A nanobody against the Sm domain of chicken Enhancer of mRNA-decapping protein 3

The site on this Sm domain posed a mixed chemical problem. Its strands and loops set aliphatic side chains and a tryptophan among glutamines and charged residues, so a binder had to cover greasy surface without stranding polar groups away from water.

The target, from chicken Enhancer of mRNA-decapping protein 3: MATDWLGSIVSINCGESLGVYQGRVSAVDQVSQTISLTRPFHNGVKCLVPEVTFRAGDITELKILEIP

The starting nanobody: QVQLVESGGGLVQPGGSLRLSCAASGFTSSDRDPFAMGWFRQAPGQGLEAVAAIIVALGLTYYADSVKGRFTISRDNSKNTLYLQMNSLRAEDTAVYYCAARTSGTFTLNSGWDYWGQGTLVTVSS

This is the structural model for those sequences.
Amino acid sequence: MATDWLGSIVSINCGESLGVYQGRVSAVDQVSQTISLTRPFHNGVKCLVPEVTFRAGDITELKILEIP
Amino acid sequence: QVQLVESGGGLVQPGGSLRLSCAASGFTSSDRDPFAMGWFRQAPGQGLEAVAAIIVALGLTYYADSVKGRFTISRDNSKNTLYLQMNSLRAEDTAVYYCAARTSGTFTLNSGWDYWGQGTLVTVSS
């Protein structure tokens, strides 16, 4: 299941203050409880950074948009 | 054909511990494992409250603020069983506890749960 998710395109809603990100899942760390996205978009705009990492506790909604 | 059956509820004193179990069946006969599993509770006269959840594929866990640090969700994949370890119990934890599962690829804590157990009663009282 976790392996099947690597490379999926997801939408991560982090609430009003941080907003919504989309990107391709590049890593999941179960020890630190984090998920990383490569080629991220933030509120519809391409991010300048190549990767962003989110703590699970900051995520209010997670949606799979496309599976590889 | 998915069935969820809770057990492990009972009467316990404040400060005590309980471990709830949720035996899941029928998932191995479907084409999909659950996307997420969770524990919910309903106290007398109150609405349903999410307690804890695990996104199975990612191994990510979520806890309500009211139980963080006291409750631990875990899953035994070999037995297809979800657990809730409840420590430092308080009177306000008194509720019927429900196991839930979802197979959709969307996780929102308070909605979208496809399968529900019948519940197990936890009473925290002197």

All structures and outcomes here came from computed predictions, with no affinities measured. Numbering is sequential along each chain and follows no antibody scheme. Every swap was made in the binder, on the best design so far, called the working design. At first this was the starting nanobody, which the model could not place reliably on the target.

Design 1. Ala57 to Ile and Gly59 to His, both in CDR2, reduced predicted binding. Both added bulk at small residues, but with no dependable structure before or after, the loss could not be traced to a contact.

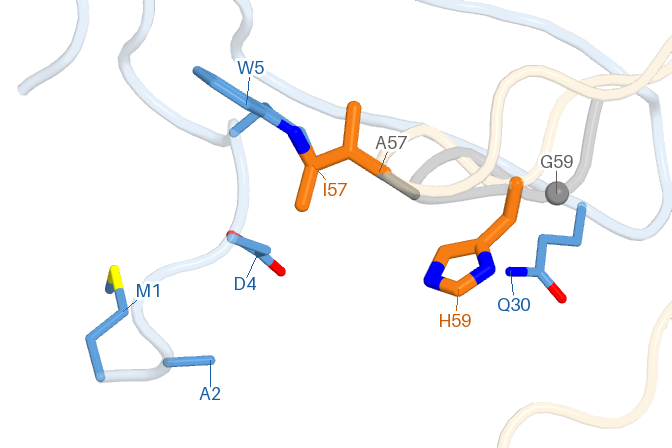
Ala57 to Ile and Gly59 to His near target Trp5 and Gln30, with old side chains gray, new ones orange and target residues blue. Here and below, any dashes link polar atoms that lie close in one sampled model; the discussion ignores those that don't recur across predictions.

Design 2. Thr61 to Gln, alone in CDR2, was inferior by the score. A longer, more flexible amide replaced a short branched alcohol, and the binder's placement stayed uncertain.

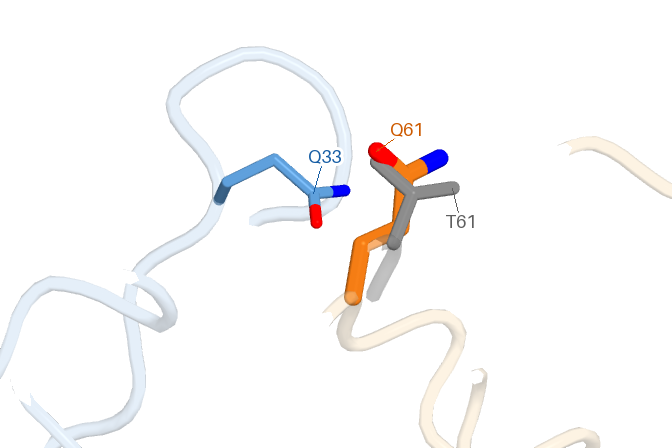
Thr61 to Gln beside target Gln33.

Design 3. Phe35 to Ile in CDR1, Thr61 to Ser in CDR2 and Phe107 to Tyr in CDR3 made binding less likely, by the model. The binder lost a ring and a methyl and gained a hydroxyl, with no reliable complex to show which mattered.

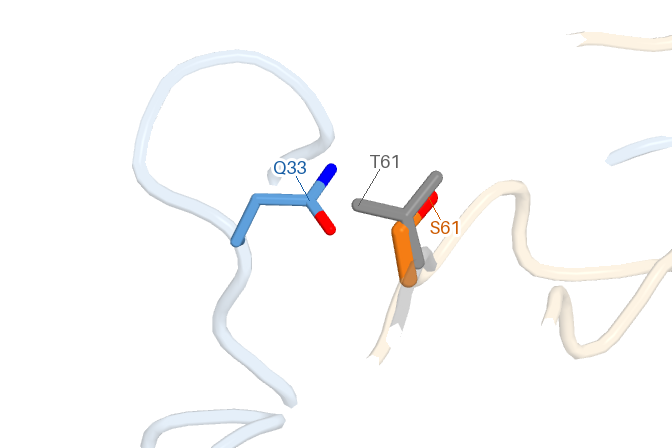
Thr61 to Ser beside target Gln33.

Design 4. With Phe35 to Trp in CDR1, and Leu58 to Ile and Thr61 to Ile in CDR2, predicted binding fell. The extra nonpolar surface did not settle the binder on the target.

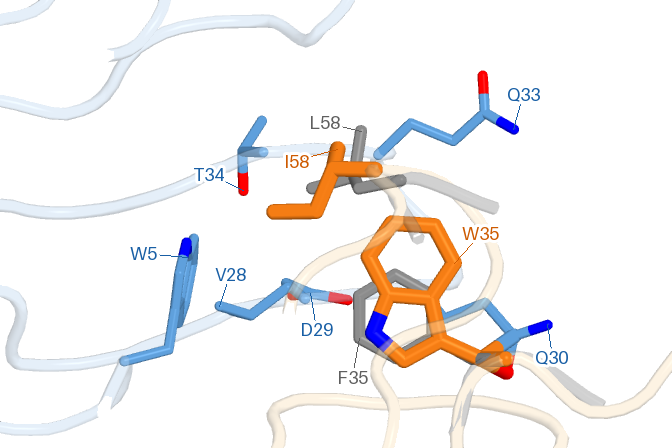
Leu58 to Ile and Phe35 to Trp near target Trp5 and Val28, with the old binder laid onto the new pose.

Design 5. Asp33 to Phe in CDR1, with Ala57 to Phe and Leu60 to Thr in CDR2, scored below the start. Aromatic rings came in as an aliphatic side chain left, but the binding mode remained unresolved.

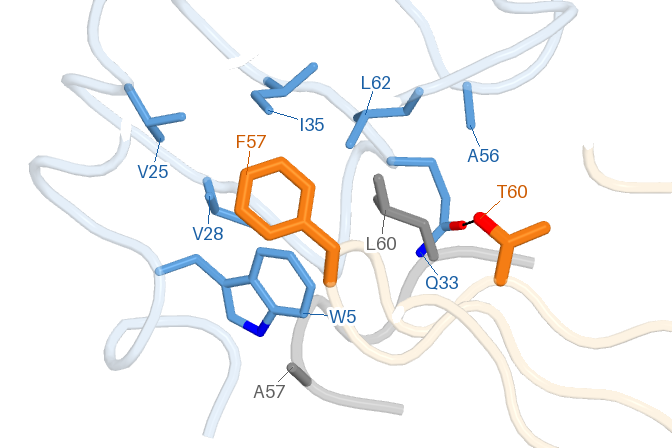
Ala57 to Phe and Leu60 to Thr near target Trp5, Val28 and Ile35.

Design 6. The CDR2 pair Leu60 to Thr and Thr61 to His was inferior by the score. It made the loop less greasy and gave no trustworthy contacts to interpret.

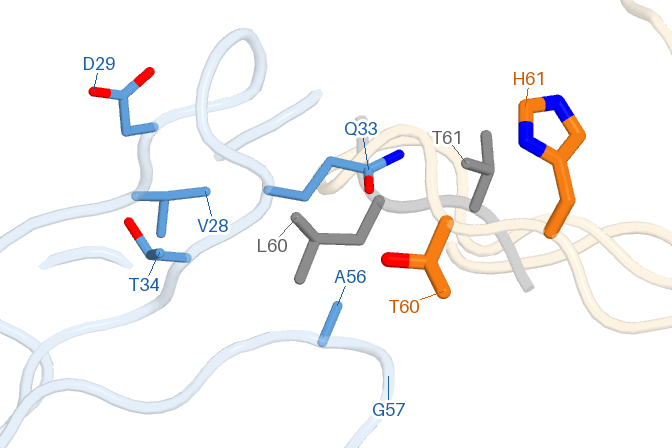
Leu60 to Thr and Thr61 to His near target Val28, Gln33 and Ala56.

Design 7. Leu60 to Asn in CDR2 and Thr106 to Gln in CDR3 lowered predicted binding. Both amides could offer hydrogen bonds, but the model found no convincing arrangement for the complex.

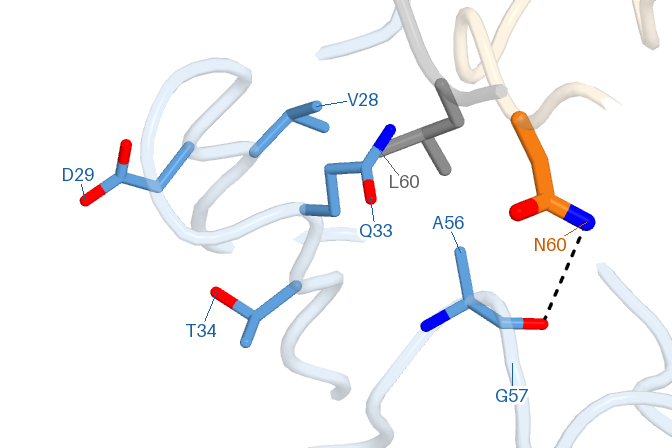
Leu60 to Asn near target Val28, Gln33 and Ala56.

Design 8. Gly59 to Thr and Thr61 to Ser left the nanobody less likely to bind, by the model. Losing glycine may have restricted CDR2, though the structure was too uncertain to say. The start remained the working design.

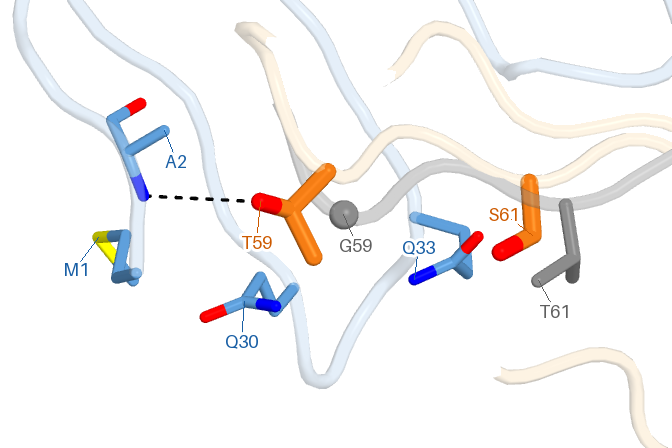
Gly59 to Thr and Thr61 to Ser near target Gln30 and Gln33.

Design 9. Gly105 to Leu, in CDR3, greatly improved predicted binding and was carried forward. The model now placed the binder confidently, with Leu105 against target Trp5 and Ile64 and its backbone hydrogen-bonded to that of Ile64. Covering these nonpolar residues, which glycine had no side chain to do, probably anchored the loop along the target strand.

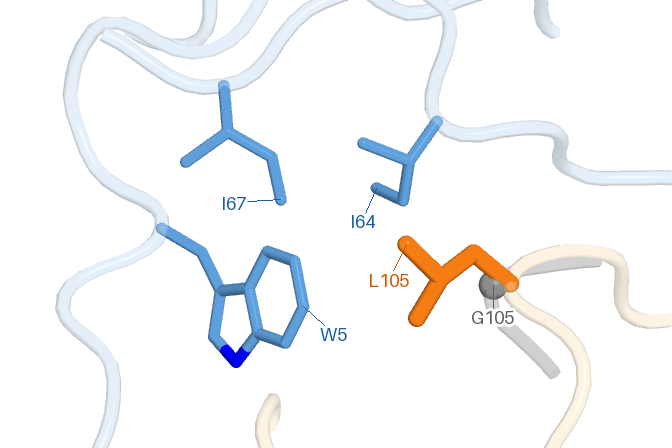
Gly105 to Leu with target Trp5, Ile64 and Ile67.

Design 10. Ala57 to Glu and Leu58 to Gln were far inferior to design 9 by the score. Both original residues had rested on target Trp5, while Leu58 also met target Val28 and made a backbone hydrogen bond to target Gln30. The defined pose vanished, plausibly because polar side chains were costly to bury on this hydrophobic patch.

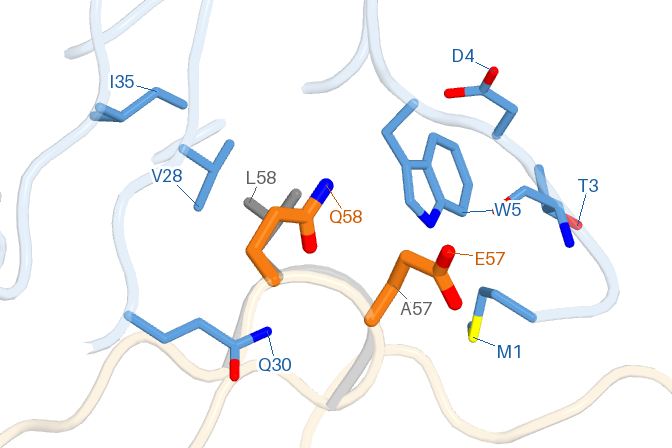
Leu58 to Gln and Ala57 to Glu near target Trp5 and Val28, laid onto the earlier pose.

Design 11. Phe107 to Gly sharply reduced predicted binding. Phe107 had made a main-chain hydrogen bond with the backbone of target Leu62, and the variant could not be placed reliably. Glycine can make the same bond, so that contact alone did not explain the loss; added flexibility may have destabilized the pairing.

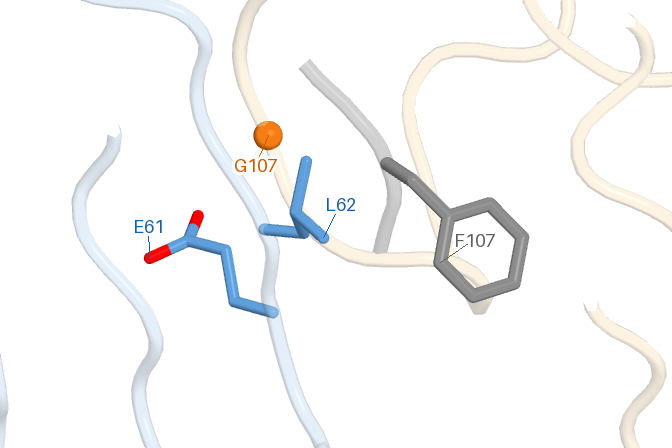
Phe107 to Gly near target Glu61 and Leu62, laid onto the earlier pose.

Design 12. Asp33 to Tyr, Tyr62 to Val and Leu105 to Trp were superior by the score and gave the new working design. Tyr33 lay against target Met1, which the aspartate had only grazed. Trp105 kept the leucine's contacts and backbone bond, and its larger ring system also reached target Ile67. In CDR2, Tyr62 had covered target Ala56 and Ile59, whereas valine just brushed Ala56. The aromatic gains may have outweighed that loss, but no swap was tested alone.

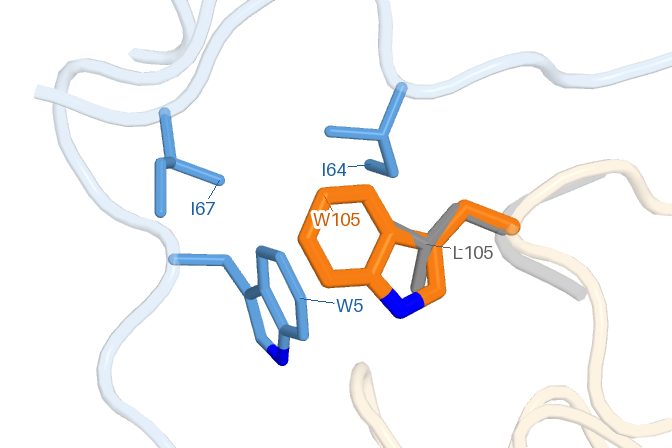
Leu105 to Trp with target Trp5, Ile64 and Ile67.

Design 13. Asp31 to Tyr, Phe35 to Tyr and Thr106 to Tyr made binding far less likely than for design 12, by the model. Asp31, in CDR1, had lacked a steady partner, but Phe35 had contacted target Ile64, and Thr106 target Glu61 and Lys63. The placement became unreliable, perhaps through a buried hydroxyl at position 35 or crowding at 106.

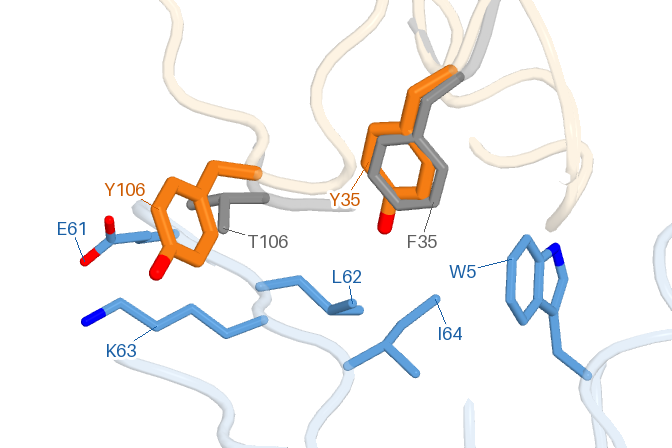
Thr106 to Tyr and Phe35 to Tyr near target Glu61, Lys63 and Ile64.

Design 14. After Gly59 to Gln, Val62 to Trp and Thr108 to Tyr, predicted binding dropped steeply. The Gly59 backbone had hydrogen-bonded to target Gln33, and Thr108 in CDR3 to target Glu61, while Val62 had skimmed target Ala56. All the replacements were larger and may have disturbed that fit, since no dependable pose survived.

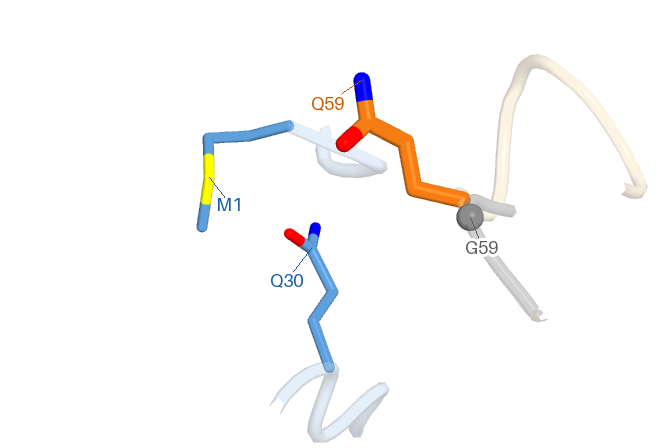
Gly59 to Gln near target Met1 and Gln30.

Design 15. Ala57 to Gly in CDR2 and Leu109 to Met in CDR3 improved predicted binding, and both entered the working design. Alanine had pressed on target Trp5, whereas glycine lightly touched the target from Met1 to Trp5. Position 109 only grazed target Thr60, before and after. Elsewhere, binder Phe35 gained target Trp5, binder Ile55 gained target Leu62, and binder Leu58 traded target Val28 for Ile35. Removing the methyl may have let the loops reseat, although a contribution from methionine could not be excluded.

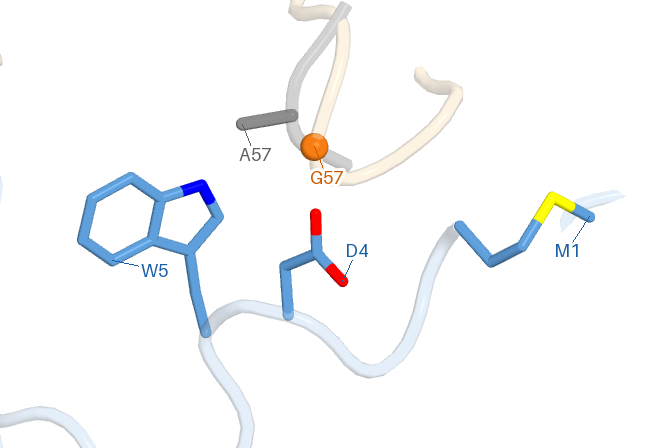
Ala57 to Gly with target Met1, Asp4 and Trp5.

Design 16. Tyr33 to Leu and Gly59 to Val were far inferior to design 15 by the score. Tyr33 had by then been hydrogen-bonded to target Asp4, and leucine made no steady contact. Val59 kept the backbone bond to target Gln33 and leaned on target Gln30, but the bond from binder Leu58 to Gln30 disappeared. Either lost hydrogen bond could have contributed.

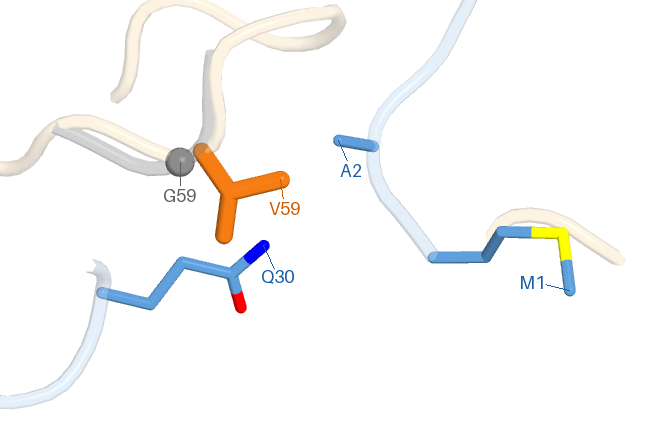
Gly59 to Val near target Met1, Ala2 and Gln30.

Design 17. Ile55 to Leu, in CDR2, left predicted binding essentially unchanged and was not kept. Contact with target Leu62 became marginal, and binder Thr106 no longer lay against target Glu61. The interface apparently tolerated this change of branching despite the looser packing.

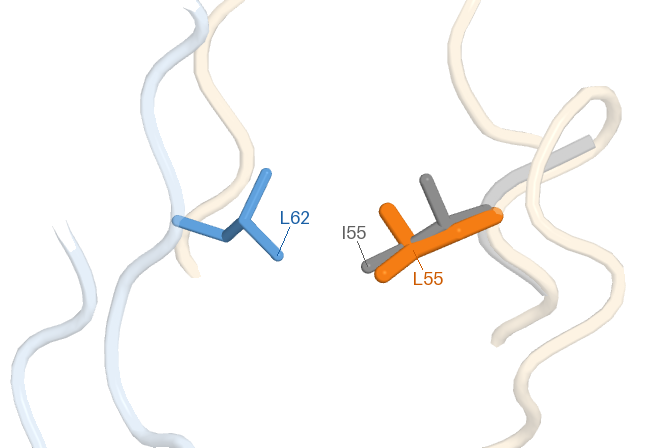
Ile55 to Leu beside target Leu62.

Design 18. Leu60 to His, Val62 to Thr and Thr106 to Asn made the nanobody much less likely to bind, by the model. Leu60 had nestled among target Val28, Gln33, Ile35 and Ala56, with Val62 just reaching Ala56 and Thr106 lying on target Glu61 and Lys63. The binder lost its defined position. A polar ring in the leucine's largely hydrophobic niche was a plausible cause, though not an isolated one.

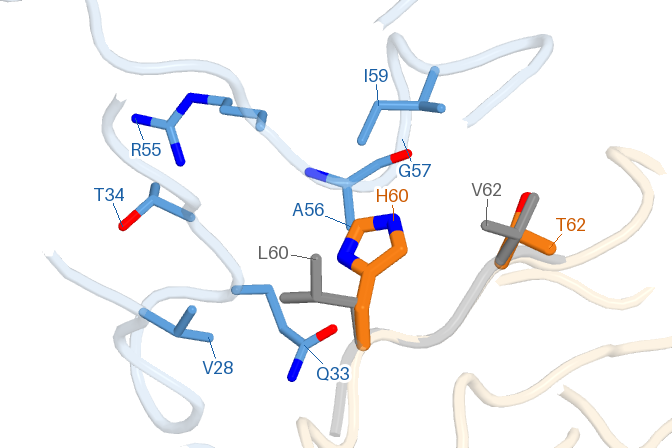
Leu60 to His and Val62 to Thr near target Val28, Gln33 and Ala56, laid onto the earlier pose.

Design 19. Phe35 to Val and Leu58 to Trp greatly reduced predicted binding. Val35 still met target Trp5 and Ile64. Trp58 kept target Trp5 and Ile35 and spread onto Val28, Gln33, Thr34, Ala56 and Ile59, but lost target Leu62 and the bond to Gln30. The pose shifted, bringing binder Ser30 to target Leu65 and Glu66, and binder Tyr33 to target Ile64. Meanwhile binder Ile55, Gly59 and Leu60 lost their respective links to target Leu62, Gln33 and Val28. The new contacts seemingly could not repay the disturbance to CDR2.

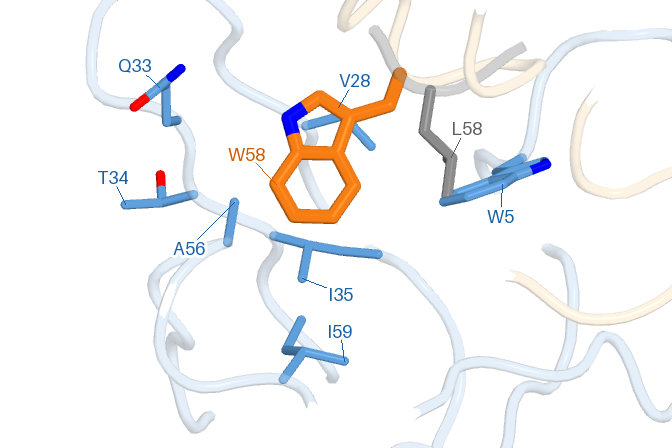
Leu58 to Trp among target Trp5, Val28, Ile35 and Ala56.

Design 15 was the best overall and far superior to the start by the score. It carried Asp33 to Tyr, Ala57 to Gly, Tyr62 to Val, Gly105 to Trp and Leu109 to Met, and its interface was predicted with confidence.

Its sequence: QVQLVESGGGLVQPGGSLRLSCAASGFTSSDRYPFAMGWFRQAPGQGLEAVAAIIVGLGLTVYADSVKGRFTISRDNSKNTLYLQMNSLRAEDTAVYYCAARTSWTFTMNSGWDYWGQGTLVTVSS

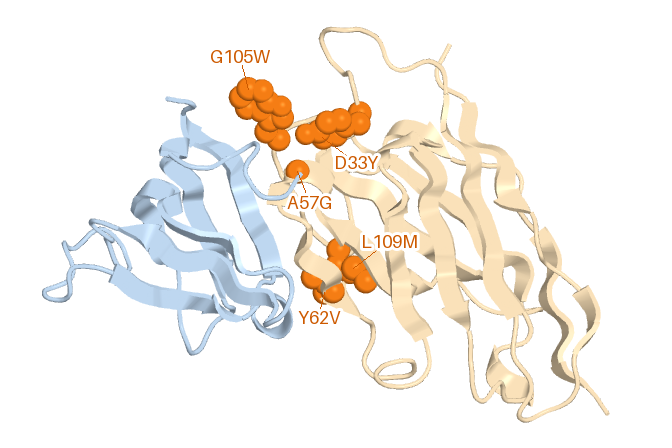
The whole final complex, with the target pale blue, the binder pale orange and side chains that differ from the start as orange spheres.

The predictions favored, above all, a large hydrophobic side chain at binder position 105, covering target Trp5 and Ile64. Leucine sufficed for a large gain, and tryptophan also reached target Ile67. The backbones of binder residues 105 and 107 paired with those of target Ile64 and Leu62, with compact Thr106 between them and phenylalanine much preferred to glycine at 107. Binder Phe35, Leu58 and Leu60 extended the nonpolar cover across target Trp5, Val28 and Ile35, while position 55 accepted either isoleucine or leucine.

On the polar side, the favored design bonded Tyr33 to target Asp4, the Leu58 backbone to target Gln30, and Gly59 and Thr61 to target Gln33. It kept position 57 small, glycine at 59 and threonine at 61. The predictions disfavored polar replacements at binder positions 58 and 60 and extra bulk from 57 to 59, although those warnings came from combined swaps and were less certain than the single-swap results at 61, 105 and 107.